# Tuning a minibinder against a Streptomyces response regulator

The target is a response regulator from Streptomyces.

Target sequence: MGDTTDTTVLVVDDAAAGRYAMGAVLRRAGHGVVPVASAGEALAELDRRLRTGTLPDLALVDVGLPDMSGFELCRRLKARPLTAALPVVHFYLASVAPVDRCRGLDAGGEAYLTVPAEPEEIQAVVRAAVRGARTRNDA

Starting binder sequence: MKEPKNLIPAEEIDDEWLDSVIPEEVIILDKDDPEPFIIEGSEARRVGREAFRLLRAYGMEVYPEKDGPIFYIVVQ

All structures and effects on binding described here are computed by a model, not measured.

## 1. What do the binder mutations I28M and L55V do?

Together they are computed to be strongly unfavorable. In the parent sequence, I28 on strand 1 rests against target Y20, while L55 on helix 2 meets target Y20 and A21. The model cannot place the mutant reliably. Flexible methionine and shorter valine may fit that aromatic ring less snugly, though either could be responsible.

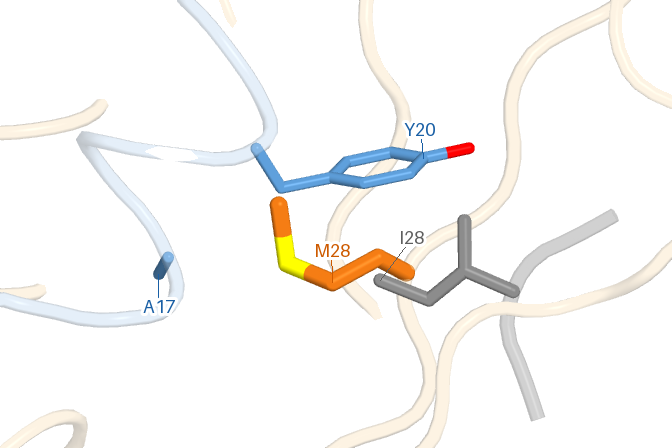
I28M near target A17 and Y20, with the old side chain gray, the new one orange and target residues blue. Here and below, any dashes link polar atoms that lie close in one sampled model; the text counts only contacts that most of the models share.

## 2. How does the binder respond to A51G and M60A?

This mutant is a much poorer predicted binder, with no dependable pose. Binder A51 on helix 2 normally touches target A17, and loop residue M60 covers target A24, V25 and R28. Both mutations remove nonpolar surface, and glycine may also loosen the helix.

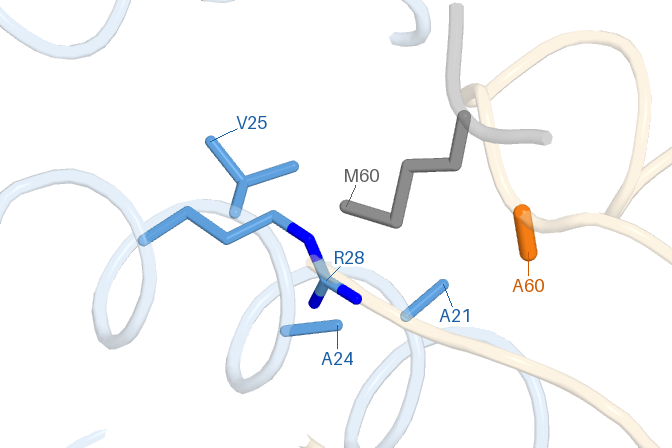
M60A overlaid on the parent's pose, with target A21, A24, V25 and R28.

## 3. What comes of pairing D32N with A51P?

The pair is expected to hurt badly, and the mutant's placement is uncertain. Neutral asparagine cannot keep the salt bridge from binder loop residue D32 to target R28. Proline lacks a backbone hydrogen-bond donor and could distort helix 2 just where it meets target A17.

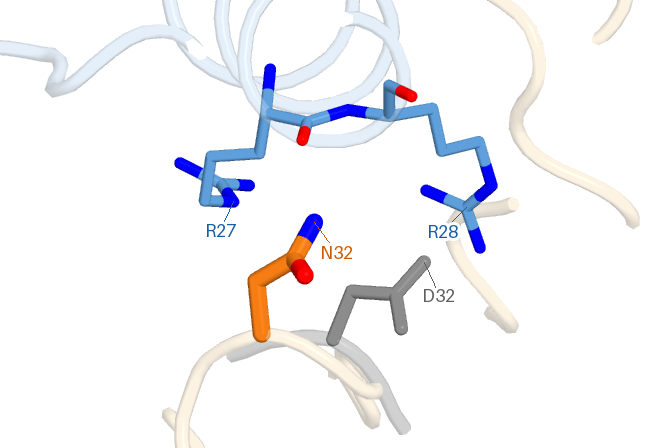
D32N overlaid on the parent's pose, beside target R27 and R28.

## 4. What happens with F37W and M60F?

The mutant is a better predicted binder and becomes the parent sequence. On binder strand 2, F37 touched only target Y20, whereas the larger W37 also reaches A16 and A17. Binder F60 covers target A24, V25 and R28 as methionine did, now with a rigid ring. Broader nonpolar packing plausibly outweighs the loss of binder V47's contact with target A17, but neither mutation can be credited alone.

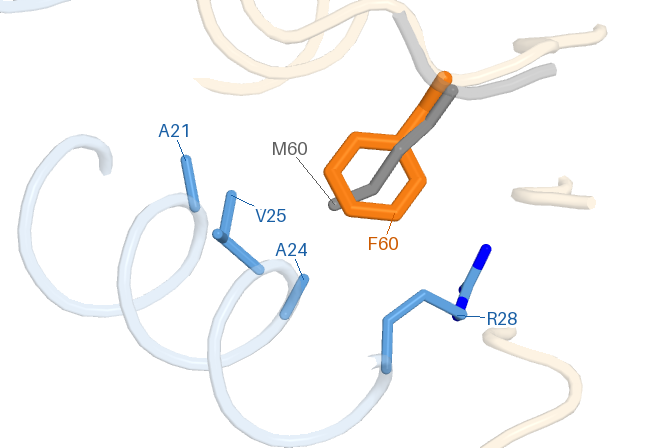
M60F with target A21, A24, V25 and R28.

## 5. Does I8V make a difference?

It is computed to be about neutral and is not kept. Binder position 8 lies in a loop, and neither isoleucine nor the slightly smaller valine makes lasting contact with the target.

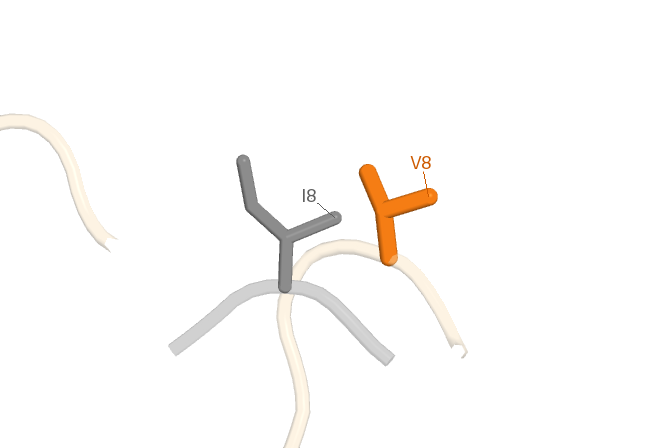
I8V, with no target residue near enough to show.

## 6. How do E50S and A51I fare on helix 2?

By the model, this mutant is far less likely to bind. Binder E50 and A51 both lie against target A17 in the parent sequence, but the mutant has no trustworthy pose. Serine shortens the reach of position 50, while bulky, branched isoleucine may crowd a close approach between two alanines.

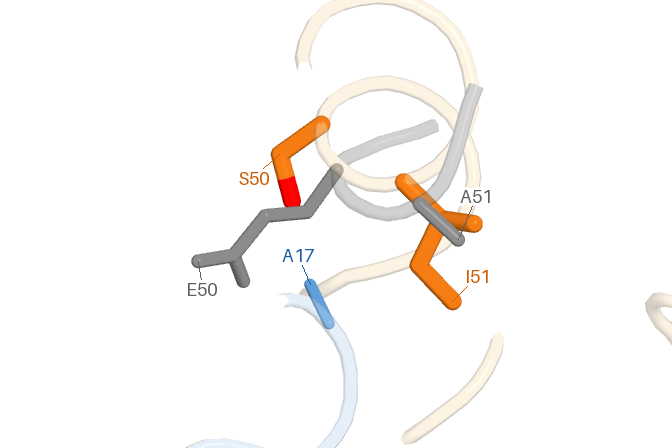
A51I and E50S beside target A17.

## 7. What is the effect of Y58L with Q76E?

The combination is computed to be highly unfavorable and leaves the binding arrangement unresolved. Binder Y58 on helix 2 spans target A21, V25, V115, P116 and I122, a broad nonpolar patch that leucine probably cannot fill. The binder's last residue, Q76, hydrogen-bonds to target R28 through its backbone, which glutamate could also do. That makes Y58L the likelier cause, though this is unproven.

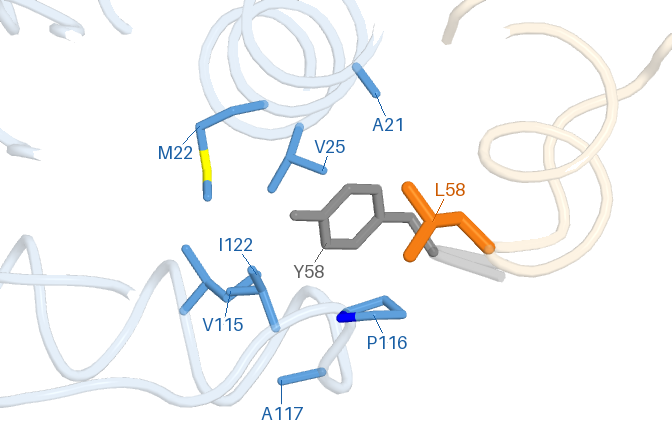
Y58L overlaid on the parent's pose, among target A21, M22, V25, V115, P116, A117 and I122.

## 8. Where do M1L and D30N lead?

They are expected to help, and both enter the parent sequence. Binder position 1 has no persistent target contact before or after. On strand 1, D30 formed salt bridges with target R27 and R28, while N30 only grazes target Y20, A24 and R28. These contacts do not explain the gain, but they suggest that the charge at position 30 is dispensable, perhaps because binder D32 and D33 already pair with those arginines.

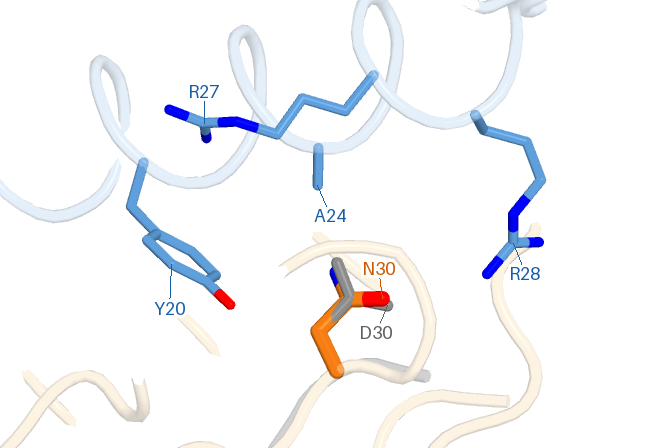
D30N with target Y20, A24, R27 and R28.

## 9. What follows from D33E and Y58Q?

The result is a much poorer predicted binder. In the binder's loop, E33 preserves the packing and salt bridge that D33 made with target R27. Q58, however, touches only target V25, giving up the tyrosine's contacts with A21, V115, P116 and I122. Replacing a large ring with a polar amide on this nonpolar patch is the more plausible source of the loss.

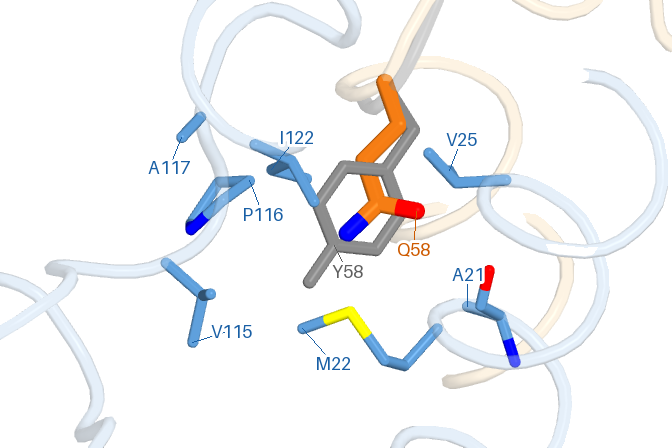
Y58Q among target A21, M22, V25, V115, P116, A117 and I122.

## 10. How does the model judge L55Q and F60V?

It finds the mutant far less likely to bind and settles on no convincing pose. Glutamine puts a polar group where binder L55 met target Y20 and A21. Valine offers much less surface than binder F60 to target A24, V25 and R28. Either could undermine the packing along this target helix.

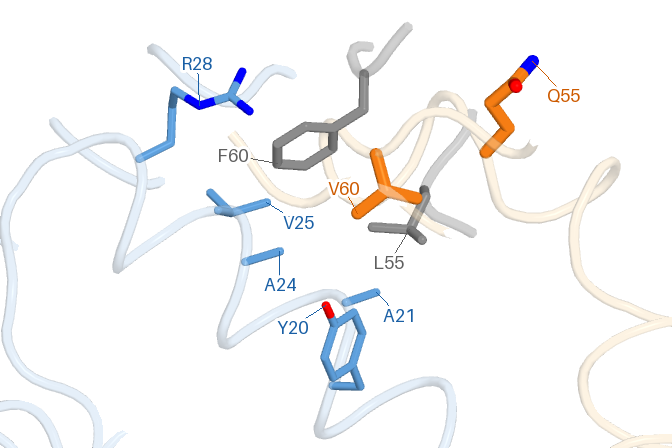
F60V and L55Q overlaid on the parent's pose, with target Y20, A21, A24, V25 and R28.

## 11. What does D19E do on helix 1?

Predicted binding is essentially unchanged, so the parent sequence stays. The mutation lengthens an acidic binder side chain that has no regular contact with the target in either form.

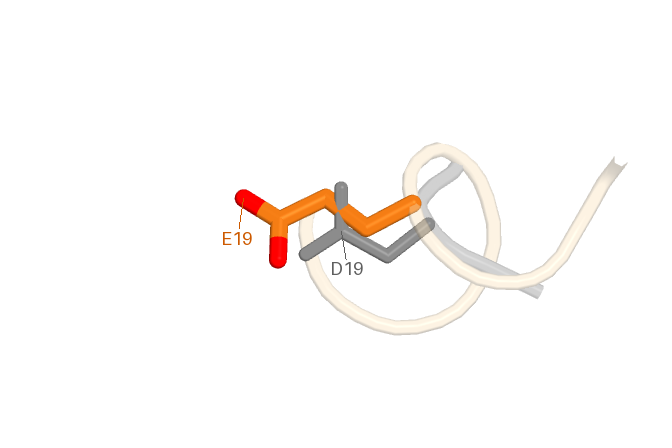
D19E, with no target residue close enough to draw.

## 12. What do V47I and E61D amount to?

They are expected neither to help nor to hurt appreciably, and are left behind. On binder helix 2, V47 only brushes target A16 and A17, while the larger I47 packs against A16. Binder L54 also picks up target A21, and loop position 61 makes no sustained contact either way. Added contacts evidently need not improve the prediction.

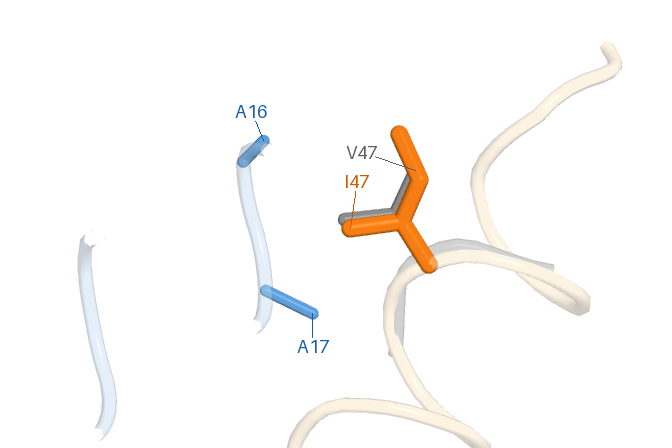
V47I next to target A16 and A17.

## 13. And V47I with Y63F?

This pair is also computed to be roughly neutral and is not adopted. Binder I47 again reaches target A16. Removing the hydroxyl from Y63 on binder strand 3 alters a residue with no stable target contact. Together with the previous mutant, this suggests that position 47 accepts either valine or isoleucine.

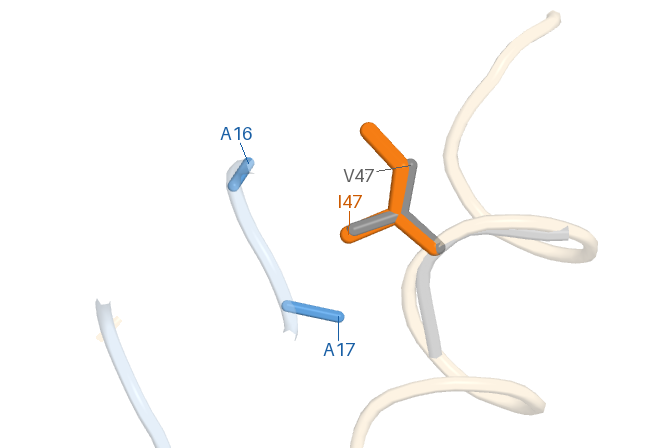
V47I with target A16 and A17 in this mutant.

## 14. How much does L55I matter?

This single mutation is expected to hurt severely. Binder L55 fits against target Y20 and A21, yet with isoleucine the model finds no reliable pose. The two side chains have the same size and similar hydrophobicity, so shape is the likely issue: isoleucine branches closer to the backbone and suits a helix less well. The valine in the first mutant shares that branching.

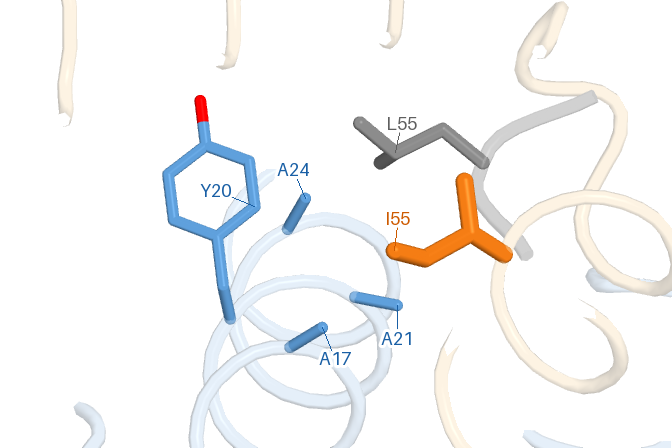
L55I with target A17, Y20, A21 and A24.

## 15. What about K31L together with L55Y?

The mutant is a far poorer predicted binder, and its position on the target is unclear. K31L removes a positive charge from a binder loop near target R28, which in principle should ease repulsion. L55Y, however, introduces a large ring beside target Y20 and A21. Crowding there could mask any benefit, so the effect of K31L remains unknown.

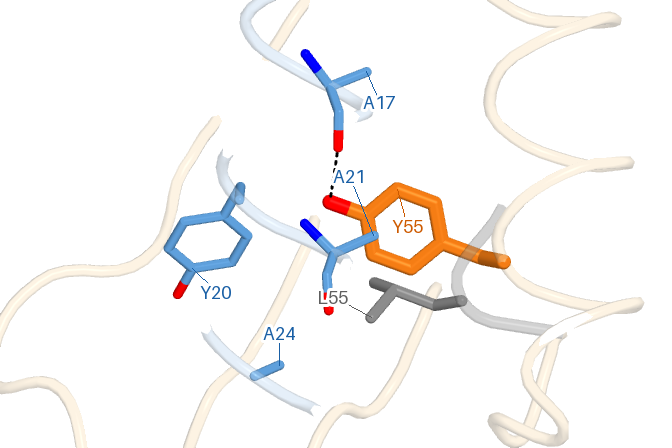
L55Y with target A17, Y20, A21 and A24.

## 16. What changes with Y58L and F60L?

The two leucines are computed to be unfavorable. Binder L58 retains target A21, V25 and I122 and adds M22, but loses V115 and P116. Binder L60 keeps target A24 and V25 but no longer reaches R28. Leucine appears to preserve part of the nonpolar packing while lacking the span of the aromatic rings.

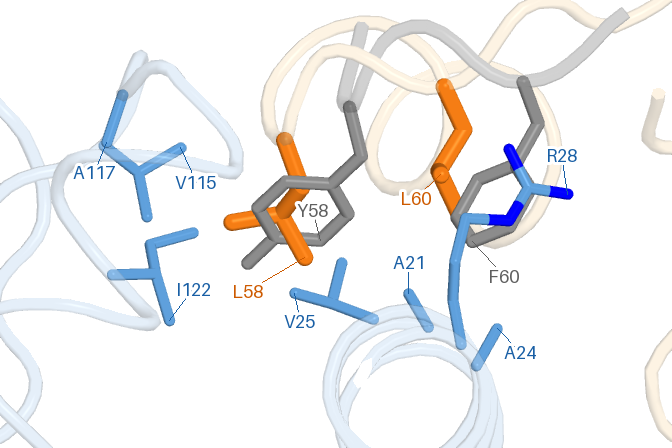
Y58L and F60L with target A21, A24, V25, R28, V115, A117 and I122.

## 17. What does P64G do in strand 3?

By the model, the mutant is more likely to bind, and it becomes the parent sequence. Neither proline nor glycine at binder position 64 touches the target consistently, but binder L54 gains a contact with target A21. Freeing the backbone may let the fold settle differently. The same L54 contact arose in mutant 12 without a gain, however, so it does not fully explain the result.

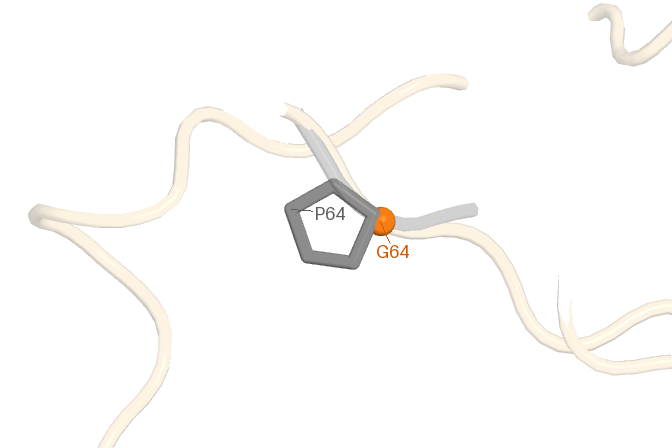
P64G, with no target residue near enough to appear.

## 18. How do D33E and A51Q turn out?

They are computed to be very unfavorable, with no well-defined pose. Binder E33 kept the salt bridge to target R27 in mutant 9, so suspicion falls mainly on A51Q. A long polar side chain probably fits poorly where the binder's small alanine meets target A17.

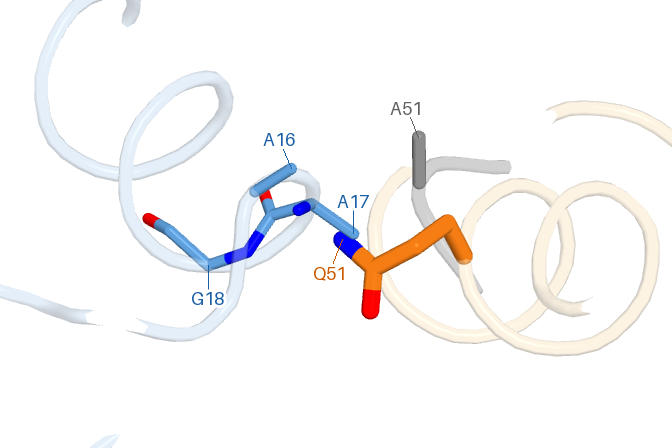
A51Q overlaid on the parent's pose, beside target A16, A17 and G18.

## 19. What results from A51S and F60L?

The pair is expected to hurt greatly, and the model cannot dock the mutant with any certainty. Serine adds a hydroxyl at the binder's nonpolar contact with target A17. Leucine replaces the binder ring covering target A24, V25 and R28, and it fell short of R28 in mutant 16. Both may contribute.

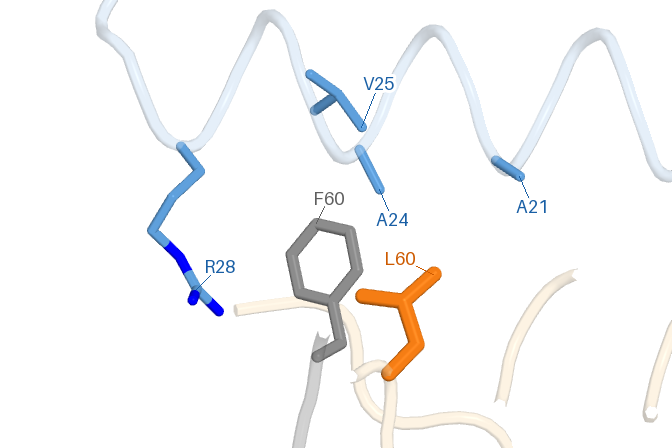
F60L overlaid on the parent's pose, with target A21, A24, V25 and R28.

## What does this target want from a binder?

The best design is mutant 17, which carries M1L, D30N, F37W, M60F and P64G. It is a far better predicted binder than the starting design, and its interface is modelled with confidence.

Final binder sequence: LKEPKNLIPAEEIDDEWLDSVIPEEVIILNKDDPEPWIIEGSEARRVGREAFRLLRAYGFEVYGEKDGPIFYIVVQ

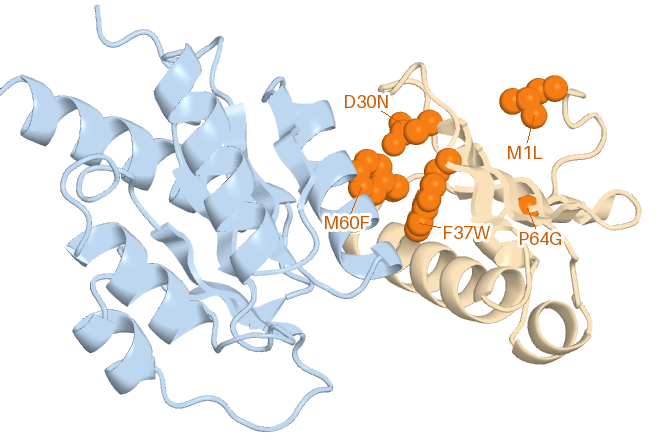
The final complex, with the target pale blue, the binder pale orange and side chains that differ from the start as orange spheres.

The predictions favor close nonpolar packing along the target helix from A16 to R28 and onto nearby P116 and I122. Binder W37 covers target A16, A17 and Y20, with I28 also on Y20. Binder Y58 bridges target A21, V25, P116 and I122, while F60 covers A24, V25 and R28. Large aromatic side chains appear to suit positions 37, 58 and 60.

Between them, the model prefers an exact fit: alanine at binder position 51 against target A17, and leucine at 55 against target Y20 and A21. Every mutant altering either was a much poorer predicted binder, although only L55I was tested alone.

At the edge, the favored design keeps acidic binder D32 and D33 paired with target R28 and R27, while position 30 can be neutral. Away from the contacts, glycine at binder position 64 is preferred to proline. The predictions argue against smaller or polar replacements at 58 and 60, changes in size or polarity at 51, and branching near the backbone at 55.